# Mutating a minibinder against a bacterial ThiamineS protein

The target is a ThiamineS protein from bacteria.

Target sequence: MGTIELRGFGPLQKKLLEKGYSFPATVEIEENLTGYALLERLDISKNQVEAVFINGIVEGLSHPISPGDRVALLPPGTPGPYRVFLGIIQKKES

Starting binder sequence: SSWFAPVGPYQIKKFKDFMFEALDAMRKGAMSINIRRGFLSLKSPELRRKFVAQVRNELRREIKKEKDPDVKKRLKKALRIFNKTMKKVYKELQ

The predicted pose of the binder on its target:
Amino acid sequence: MGTIELRGFGPLQKKLLEKGYSFPATVEIEENLTGYALLERLDISKNQVEAVFINGIVEGLSHPISPGDRVALLPPGTPGPYRVFLGIIQKKES
Amino acid sequence: SSWFAPVGPYQIKKFKDFMFEALDAMRKGAMSINIRRGFLSLKSPELRRKFVAQVRNELRREIKKEKDPDVKKRLKKALRIFNKTMKKVYKELQ
């Protein structure tokens, strides 16, 4: 139905290249899916991704991804001040 | 606070690398949205002040050190967006 443009920060970009994706990757999707569902399709463990950027805006893995989106995957380990700069906060609140 | 403790002086080198990956992942407008989210998530005025000072100081240091004019220009734009974002956010808090 449509595609997304996909890239990864640092080691995740290397992992995407090792899986045969281009930079940036073009990934076919039929309809909206969550970041979790995307990772499952890519065979990437959710433990390897802390957050996603959807059209530049940082979101959690439960946020929907739609055809036409630009998506970037962020691995865990970002230091505190850089996390604030990226907007990664309170994601464990429930 | 421990948030800034032991991250240490390596941040100058890591900050530049982080900034480029972040700028590549974000659209121009999204950067200010993400920064605003992170800033407002900080629970104390002390942490907010420390965050603002750290980002400004690290960007200014990297701009001053940078020899590549295209990279320097990109860092200057990031600092301009950061300062504009913070001015708007503080106005909203009045």
């Amino acid at each position: 139905m449509g595609t997304i443009e996909l890239r990864g920060f640092g080691p995740l970009q290397k992992k995407l290249l090792e899986k045969g994706y281009s930079f940036p990757a073009t990934v076919e999707i039929e309809e909206n899916l969550t970041g979790y569902a995307l990772l499952e399709r890519l065979d990437i463990s959710k433990n390897q991704v802390e957050a996603v950027f959807i059209n530049g805006i940082v979101e959690g893995l439960s946020h929907p991804i739609s055809p036409g989106d630009r998506v970037a995957l962020l691995p865990p380990g970002t230091p505190g001040p850089y996390r604030v700069f990226l907007g990664i906060i309170q994601k464990k609140e429930s | 606070s421990s948030w800034f403790a032991p991250v240490g002086p390596y941040q100058i080198k890591k900050f530049k690398d982080f900034m480029f990956e972040a700028l590549d992942a974000m659209r121009k407008g999204a950067m200010s949205i993400n920064i605003r989210r992170g800033f407002l998530s900080l629970k104390s005025p002390e942490l907010r002040r420390k965050f603002v000072a750290q980002v400004r100081n690290e960007l200014r240091r990297e701009i001053k050190k940078e020899k590549d004019p295209d990279v320097k220009k990109r860092l200057k734009k990031a600092l301009r967006i950061f300062n504009k974002t913070m001015k708007k956010v503080y106005k909203e808090l009045q």

Every structure and every effect on binding described here comes from computation, not from experiment.

## Step 1

Q: What do F15G and R27K do to the starting binder, the first parent?

A: Computed binding goes down, and the parent stays. Binder Phe15 lies against target Tyr82, whereas glycine only grazes target Pro79. Lys27 gains a backbone hydrogen bond to target Gly56, but the binder shifts, and its Phe18 and Met19 leave target Phe85. Lost hydrophobic packing is a likely cause, though neither mutation is tested alone.

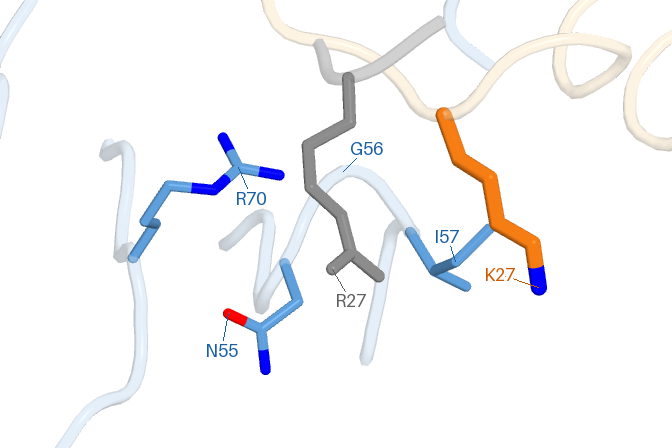
R27K, with the old side chain in gray, the new one in orange, and target Asn55, Gly56, Ile57 and Arg70 in blue. In every panel, a dashed line is a polar contact in that particular model; the text counts only contacts that most of the models share.

## Step 2

Q: How does Q11E, in the binder's first helix, fare?

A: It ranks far lower and is dropped. The mutation adds a negative charge, but neither side chain makes steady contact with the target, so the contacts do not explain the result.

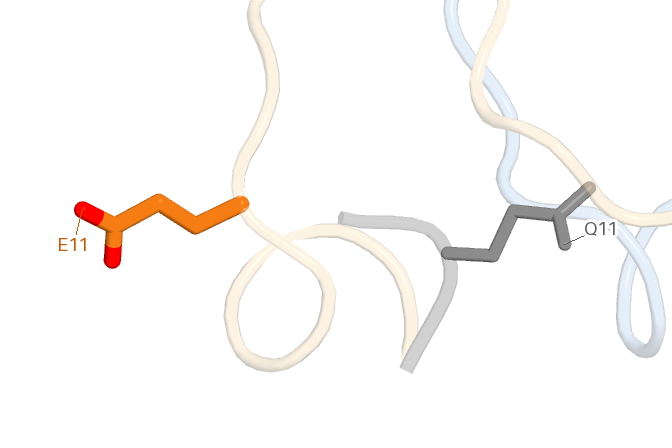
Q11E, with the old binder laid onto the new pose and no target residue close enough to draw.

## Step 3

Q: What happens with N34A and V55W together?

A: The variant is a much poorer predicted binder and cannot be placed reliably on the target. Alanine cannot supply Asn34's side-chain hydrogen bonding to the backbone of target Gly56 and Val58. Tryptophan may also crowd target Phe85, which Val55 touches. Either could be responsible.

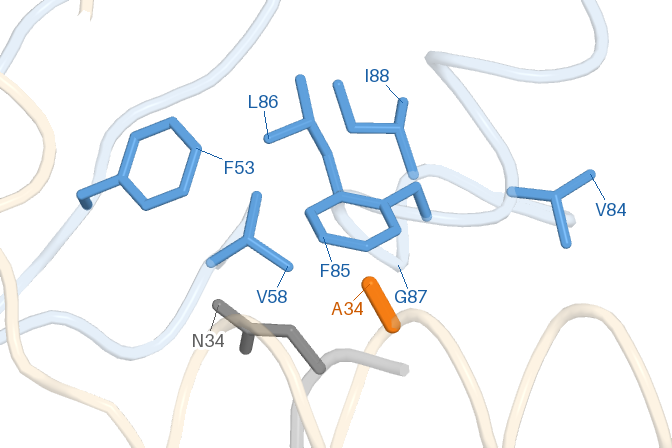
N34A laid onto the parent's pose, with target Phe53, Val58 and Val84 through Ile88.

## Step 4

Q: How do F18M and S41M compare with the parent?

A: They rank higher and make the new parent. In the first helix, Phe18 contacts target Tyr82, Phe85 and Leu86. In a shifted pose, Met18 keeps Leu86 and reaches target Phe9, Phe53 and Leu74, so its flexible chain may suit this hydrophobic strand surface. Met41, like serine before it, touches target Ile89.

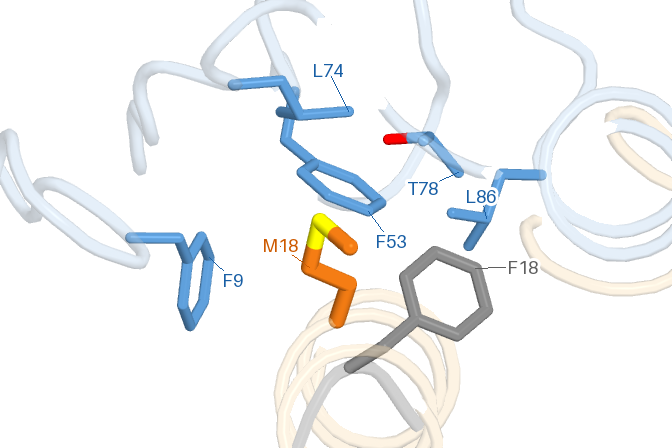
F18M, with the old binder laid onto the new pose, beside target Phe9, Phe53, Leu74, Thr78 and Leu86.

## Step 5

Q: What is the effect of V55M, in the third helix?

A: Computed binding goes up, and the mutation is carried forward. Valine reaches only target Phe85, while methionine also meets Pro81 and Tyr82. A longer, unbranched side chain appears to cover this target helix more fully.

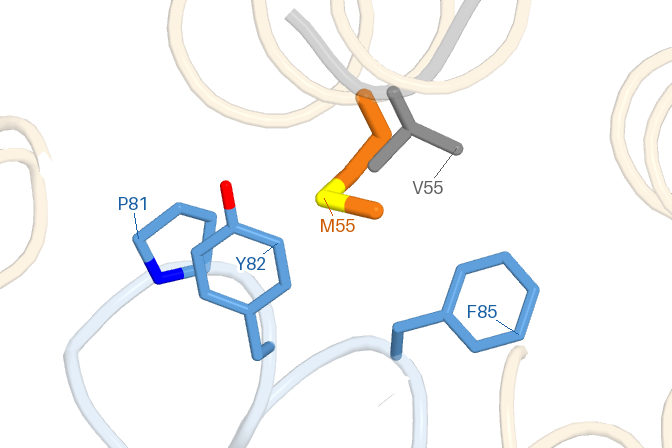
V55M beside target Pro81, Tyr82 and Phe85.

## Step 6

Q: Where does a variant with E21L and F51L rank?

A: Far lower, so neither is kept. Leu21 retains hydrophobic contacts but cannot form Glu21's salt bridge to target Arg70. Leu51 loses target Val84, and as the pose shifts, binder Phe15 leaves target Phe85 and Leu86. Both mutations could contribute.

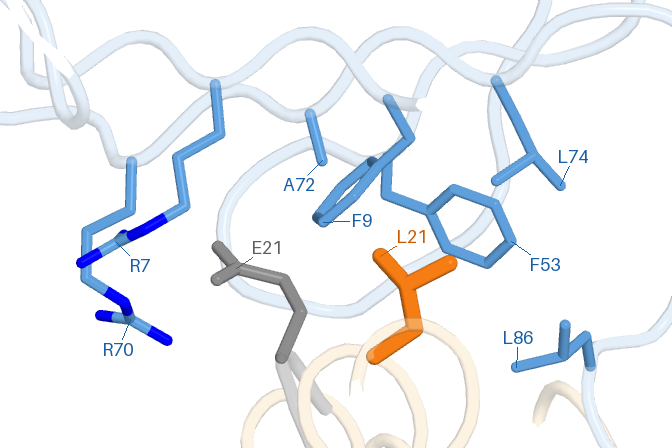
E21L among target Arg7, Phe9, Phe53, Arg70, Ala72, Leu74 and Leu86.

## Step 7

Q: What follows from F15V with F39D?

A: The pair is predicted to impair binding severely, and no dependable pose emerges. Valine is probably too short to replace the Phe15 ring against target Tyr82, Phe85 and Leu86. Asp39 also puts a charge where Phe39 brushes target Val84.

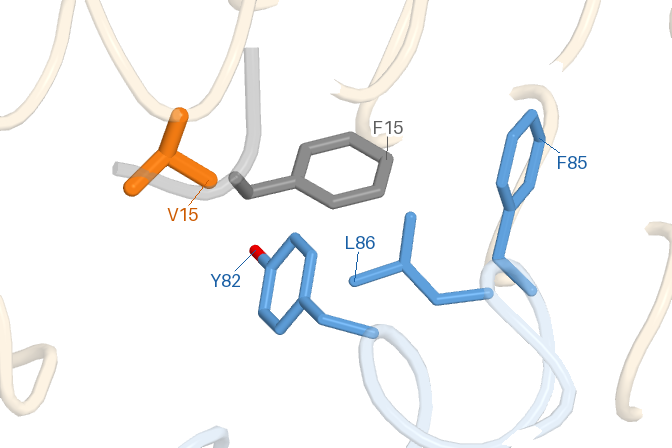
F15V laid onto the parent's pose, with target Tyr82, Phe85 and Leu86.

## Step 8

Q: How does the parent respond to Y10F and F51I?

A: Computed binding falls sharply. Binder position 10 loses only a faint touch on target Gly10 and Pro11. Position 51 gives up target Pro81, Val84 and Phe85, with isoleucine just skimming target Ile89 in a shifted pose. That larger loss seems the likelier cause.

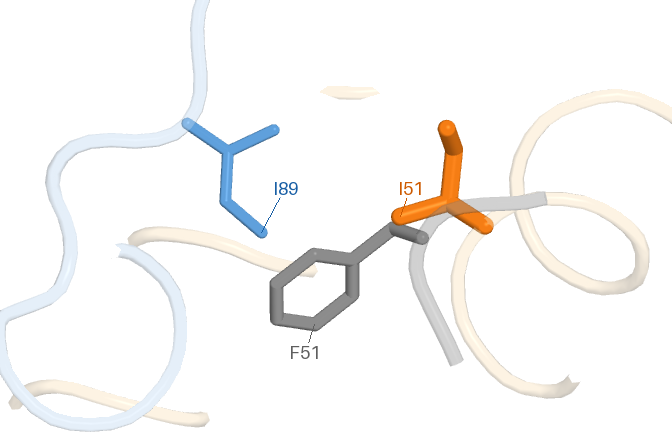
F51I near target Ile89, with the old binder laid onto the new pose.

## Step 9

Q: What do M31L and G38Q, both in the second helix, do?

A: They make a much poorer predicted binder. Leu31 still meets target Phe85, and Gln38 adds a hydrogen bond to the backbone of target Ile88. However, the binder moves, and its Val7 and Gln11 lose target Pro79. Glycine may allow a close approach that glutamine obstructs.

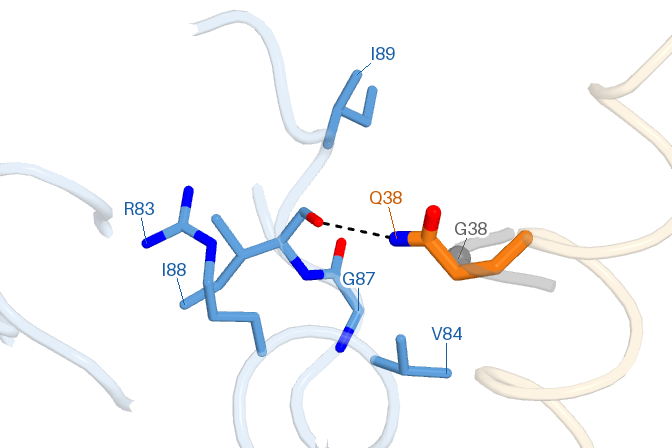
G38Q with target Arg83, Val84, Gly87, Ile88 and Ile89.

## Step 10

Q: What happens when M41S restores the original serine?

A: Computed binding is about the same, and the parent keeps Met41. Serine loses the contact with target Ile89 at little cost, which suggests that F18M supplies most of the gain in step 4.

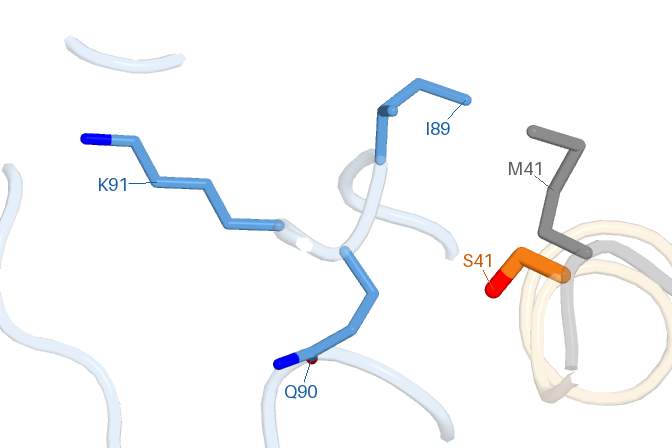
M41S beside target Ile89, Gln90 and Lys91.

## Step 11

Q: How does F51L fare alone?

A: It ranks far below the parent. Leucine keeps target Pro81 and Val84 but loses Phe85, so spanning this patch seems to need the aromatic ring. This mutation could account for step 6 by itself, leaving the effect of E21L unresolved.

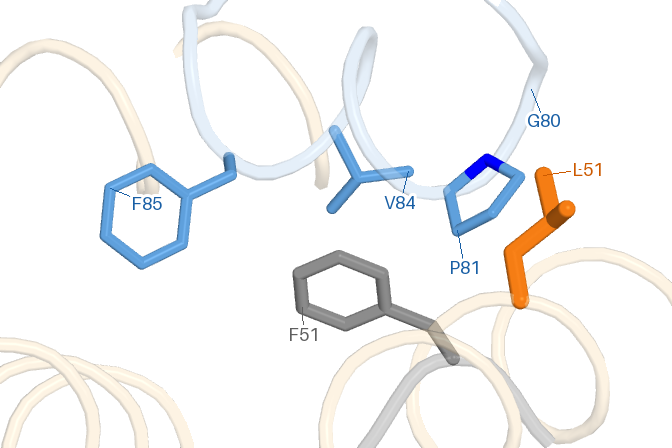
F51L with target Gly80, Pro81, Val84 and Phe85.

## Step 12

Q: What comes of combining F51V and M55V?

A: Computed binding drops steeply. Val51 loses target Phe85, and Val55 loses target Pro81 and Tyr82. In line with steps 5 and 11, shorter side chains here seem unable to cover the target helix.

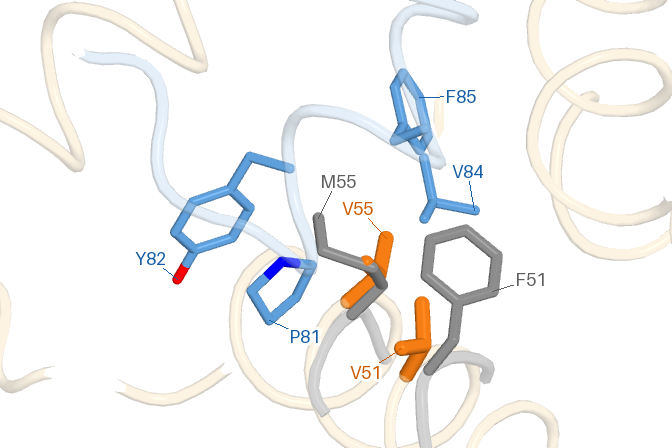
F51V and M55V with target Pro81, Tyr82, Val84 and Phe85.

## Step 13

Q: How do R27Y and F51D affect the design?

A: It becomes a far poorer predicted binder. The pose shifts, and binder loop residue 27 trades target Ile57 for Asn55 and Gly56. Asp51 has no lasting contact, probably because a charged group suits the nonpolar patch under Phe51 badly. The share due to R27Y is unknown.

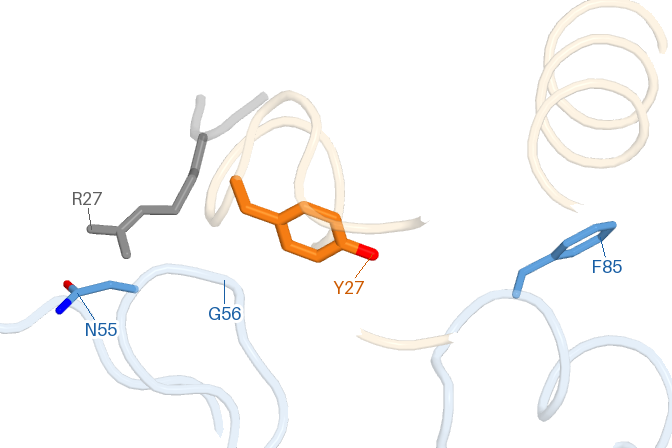
R27Y, with the old binder laid onto the new pose, near target Asn55, Gly56 and Phe85.

## Step 14

Q: Where does M31Y rank?

A: Much lower than the parent. Both methionine and tyrosine rest against target Phe85, so the contacts offer no clear explanation. The rigid ring or its hydroxyl may be hard to accommodate.

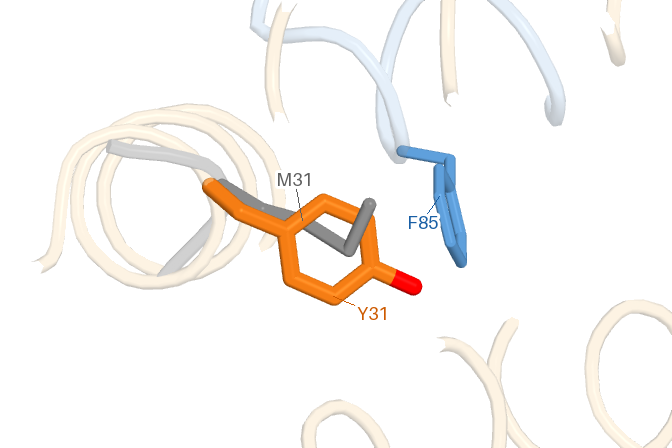
M31Y beside target Phe85.

## Step 15

Q: What do the loop mutations W3F and M26P do?

A: They are predicted to improve binding, and both enter the parent. Trp3 touches target Gly80 and Ile89, whereas Phe3 sits against target Gly80, Pro81 and Val84. Pro26 meets target Asn55 and Arg70, where Met26 has no steady partner. A better-fitting ring, a stiffer loop or both may explain the gain.

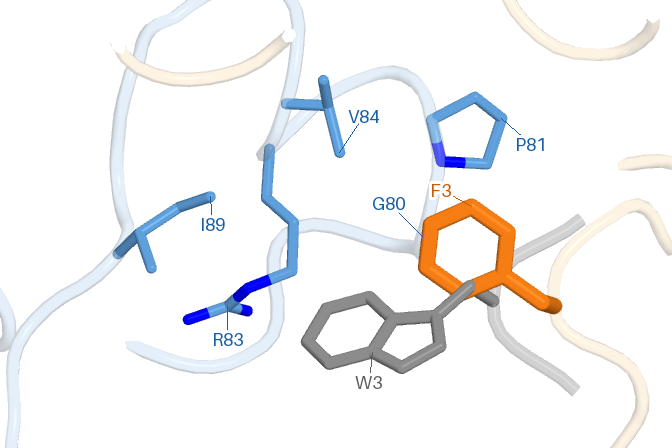
W3F with target Gly80, Pro81, Arg83, Val84 and Ile89.

## Step 16

Q: What is the effect of G38M?

A: Computed binding goes far down, so glycine stays. Methionine makes fuller contact with target Val84, Gly87, Ile88 and Ile89, but binder Glu21 loses its salt bridge to target Arg7, and binder Ala22 leaves target Phe53. As in step 9, bulk here may disturb the fit elsewhere.

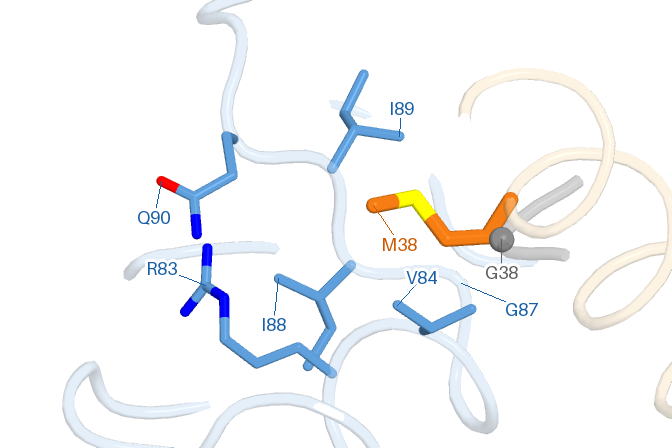
G38M among target Arg83, Val84 and Gly87 through Gln90.

## Step 17

Q: How does the pairing of A22D and R37F fare?

A: It ranks far lower, and its placement on the target is uncertain. Phenylalanine cannot reproduce Arg37's salt bridge to target Glu59 or its hydrogen bond to the backbone of target Val58. Asp22 brings a charge to where alanine meets target Phe53. Their effects cannot be separated.

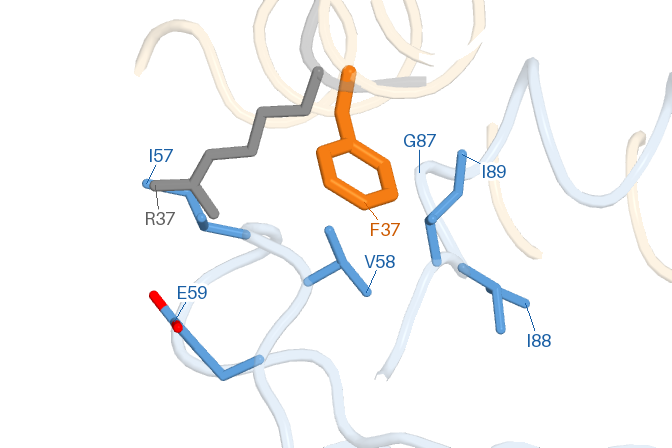
R37F laid onto the parent's pose, with target Ile57, Val58, Glu59, Gly87, Ile88 and Ile89.

## Step 18

Q: What does M41L do?

A: The ranking hardly changes, and Met41 remains. Leucine touches target Ile89 just as methionine does. Together with step 10, this suggests a tolerant position.

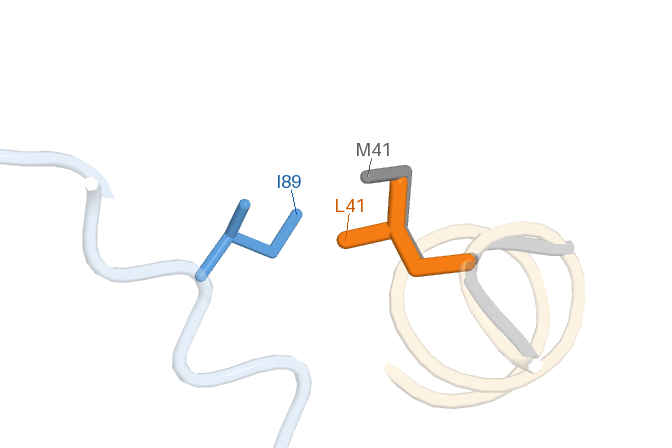
M41L beside target Ile89.

## Step 19

Q: How does N34S compare with the parent?

A: It is a poorer predicted binder and is not kept. Serine touches target Leu86 but loses Asn34's hydrogen bonds to the backbone of target Gly56 and Val58. Although polar, it is probably too short to bridge them.

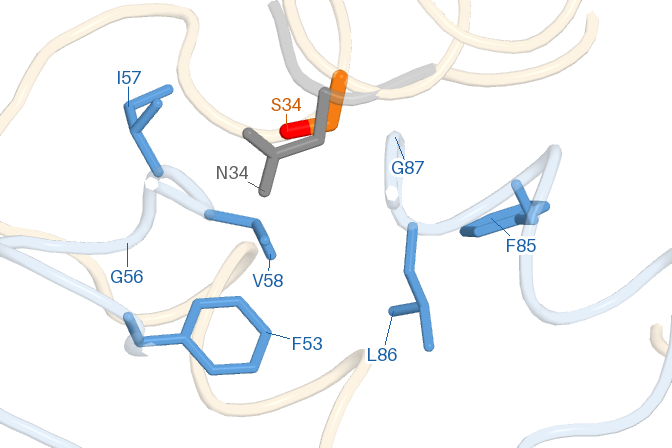
N34S with target Phe53, Gly56, Ile57, Val58, Phe85, Leu86 and Gly87.

## The best design and what the target wants

The best design is the parent formed in step 15. It carries W3F, F18M, M26P, S41M and V55M, ranks far above the start, and has a confidently predicted interface.

Final sequence: SSFFAPVGPYQIKKFKDMMFEALDAPRKGAMSINIRRGFLMLKSPELRRKFVAQMRNELRREIKKEKDPDVKKRLKKALRIFNKTMKKVYKELQ

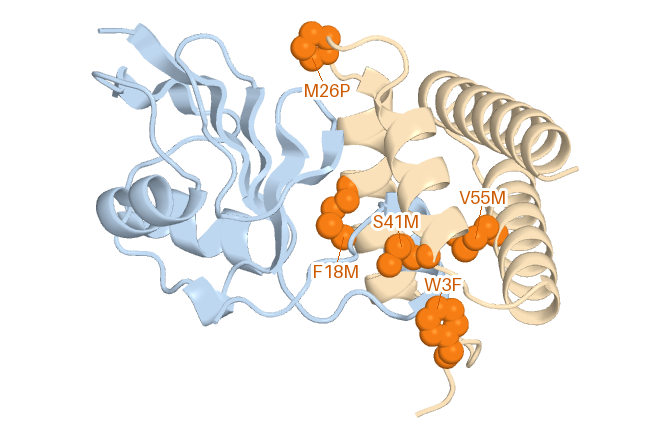
The final complex, with the target in pale blue, the binder in pale orange, and side chains that differ from the start as orange spheres.

The predictions favor broad hydrophobic coverage of the target helix bearing Pro81, Tyr82, Val84, Phe85 and Leu86. On the binder, that means an aromatic ring at 51 and flexible methionines at 31 and 55. Paired mutations give less direct support to Phe15, to Phe3 with Pro26, and to Met18 facing target Phe9 and Leu74.

Along the target's strands, the predictions favor polar side chains with enough reach. Binder Asn34 bonds to the backbone of target Gly56 and Val58. Binder Arg37 pairs with target Glu59, and binder Glu21 with target Arg7 and Arg70, although neither is tested alone.

Binder position 38 fares best as glycine, while 41 accepts serine, leucine or methionine. The predictions disfavor smaller or charged residues at 51, tyrosine at 31, glutamate at 11, a shortened side chain at 34, and bulk at 38, even when that bulk adds local contacts.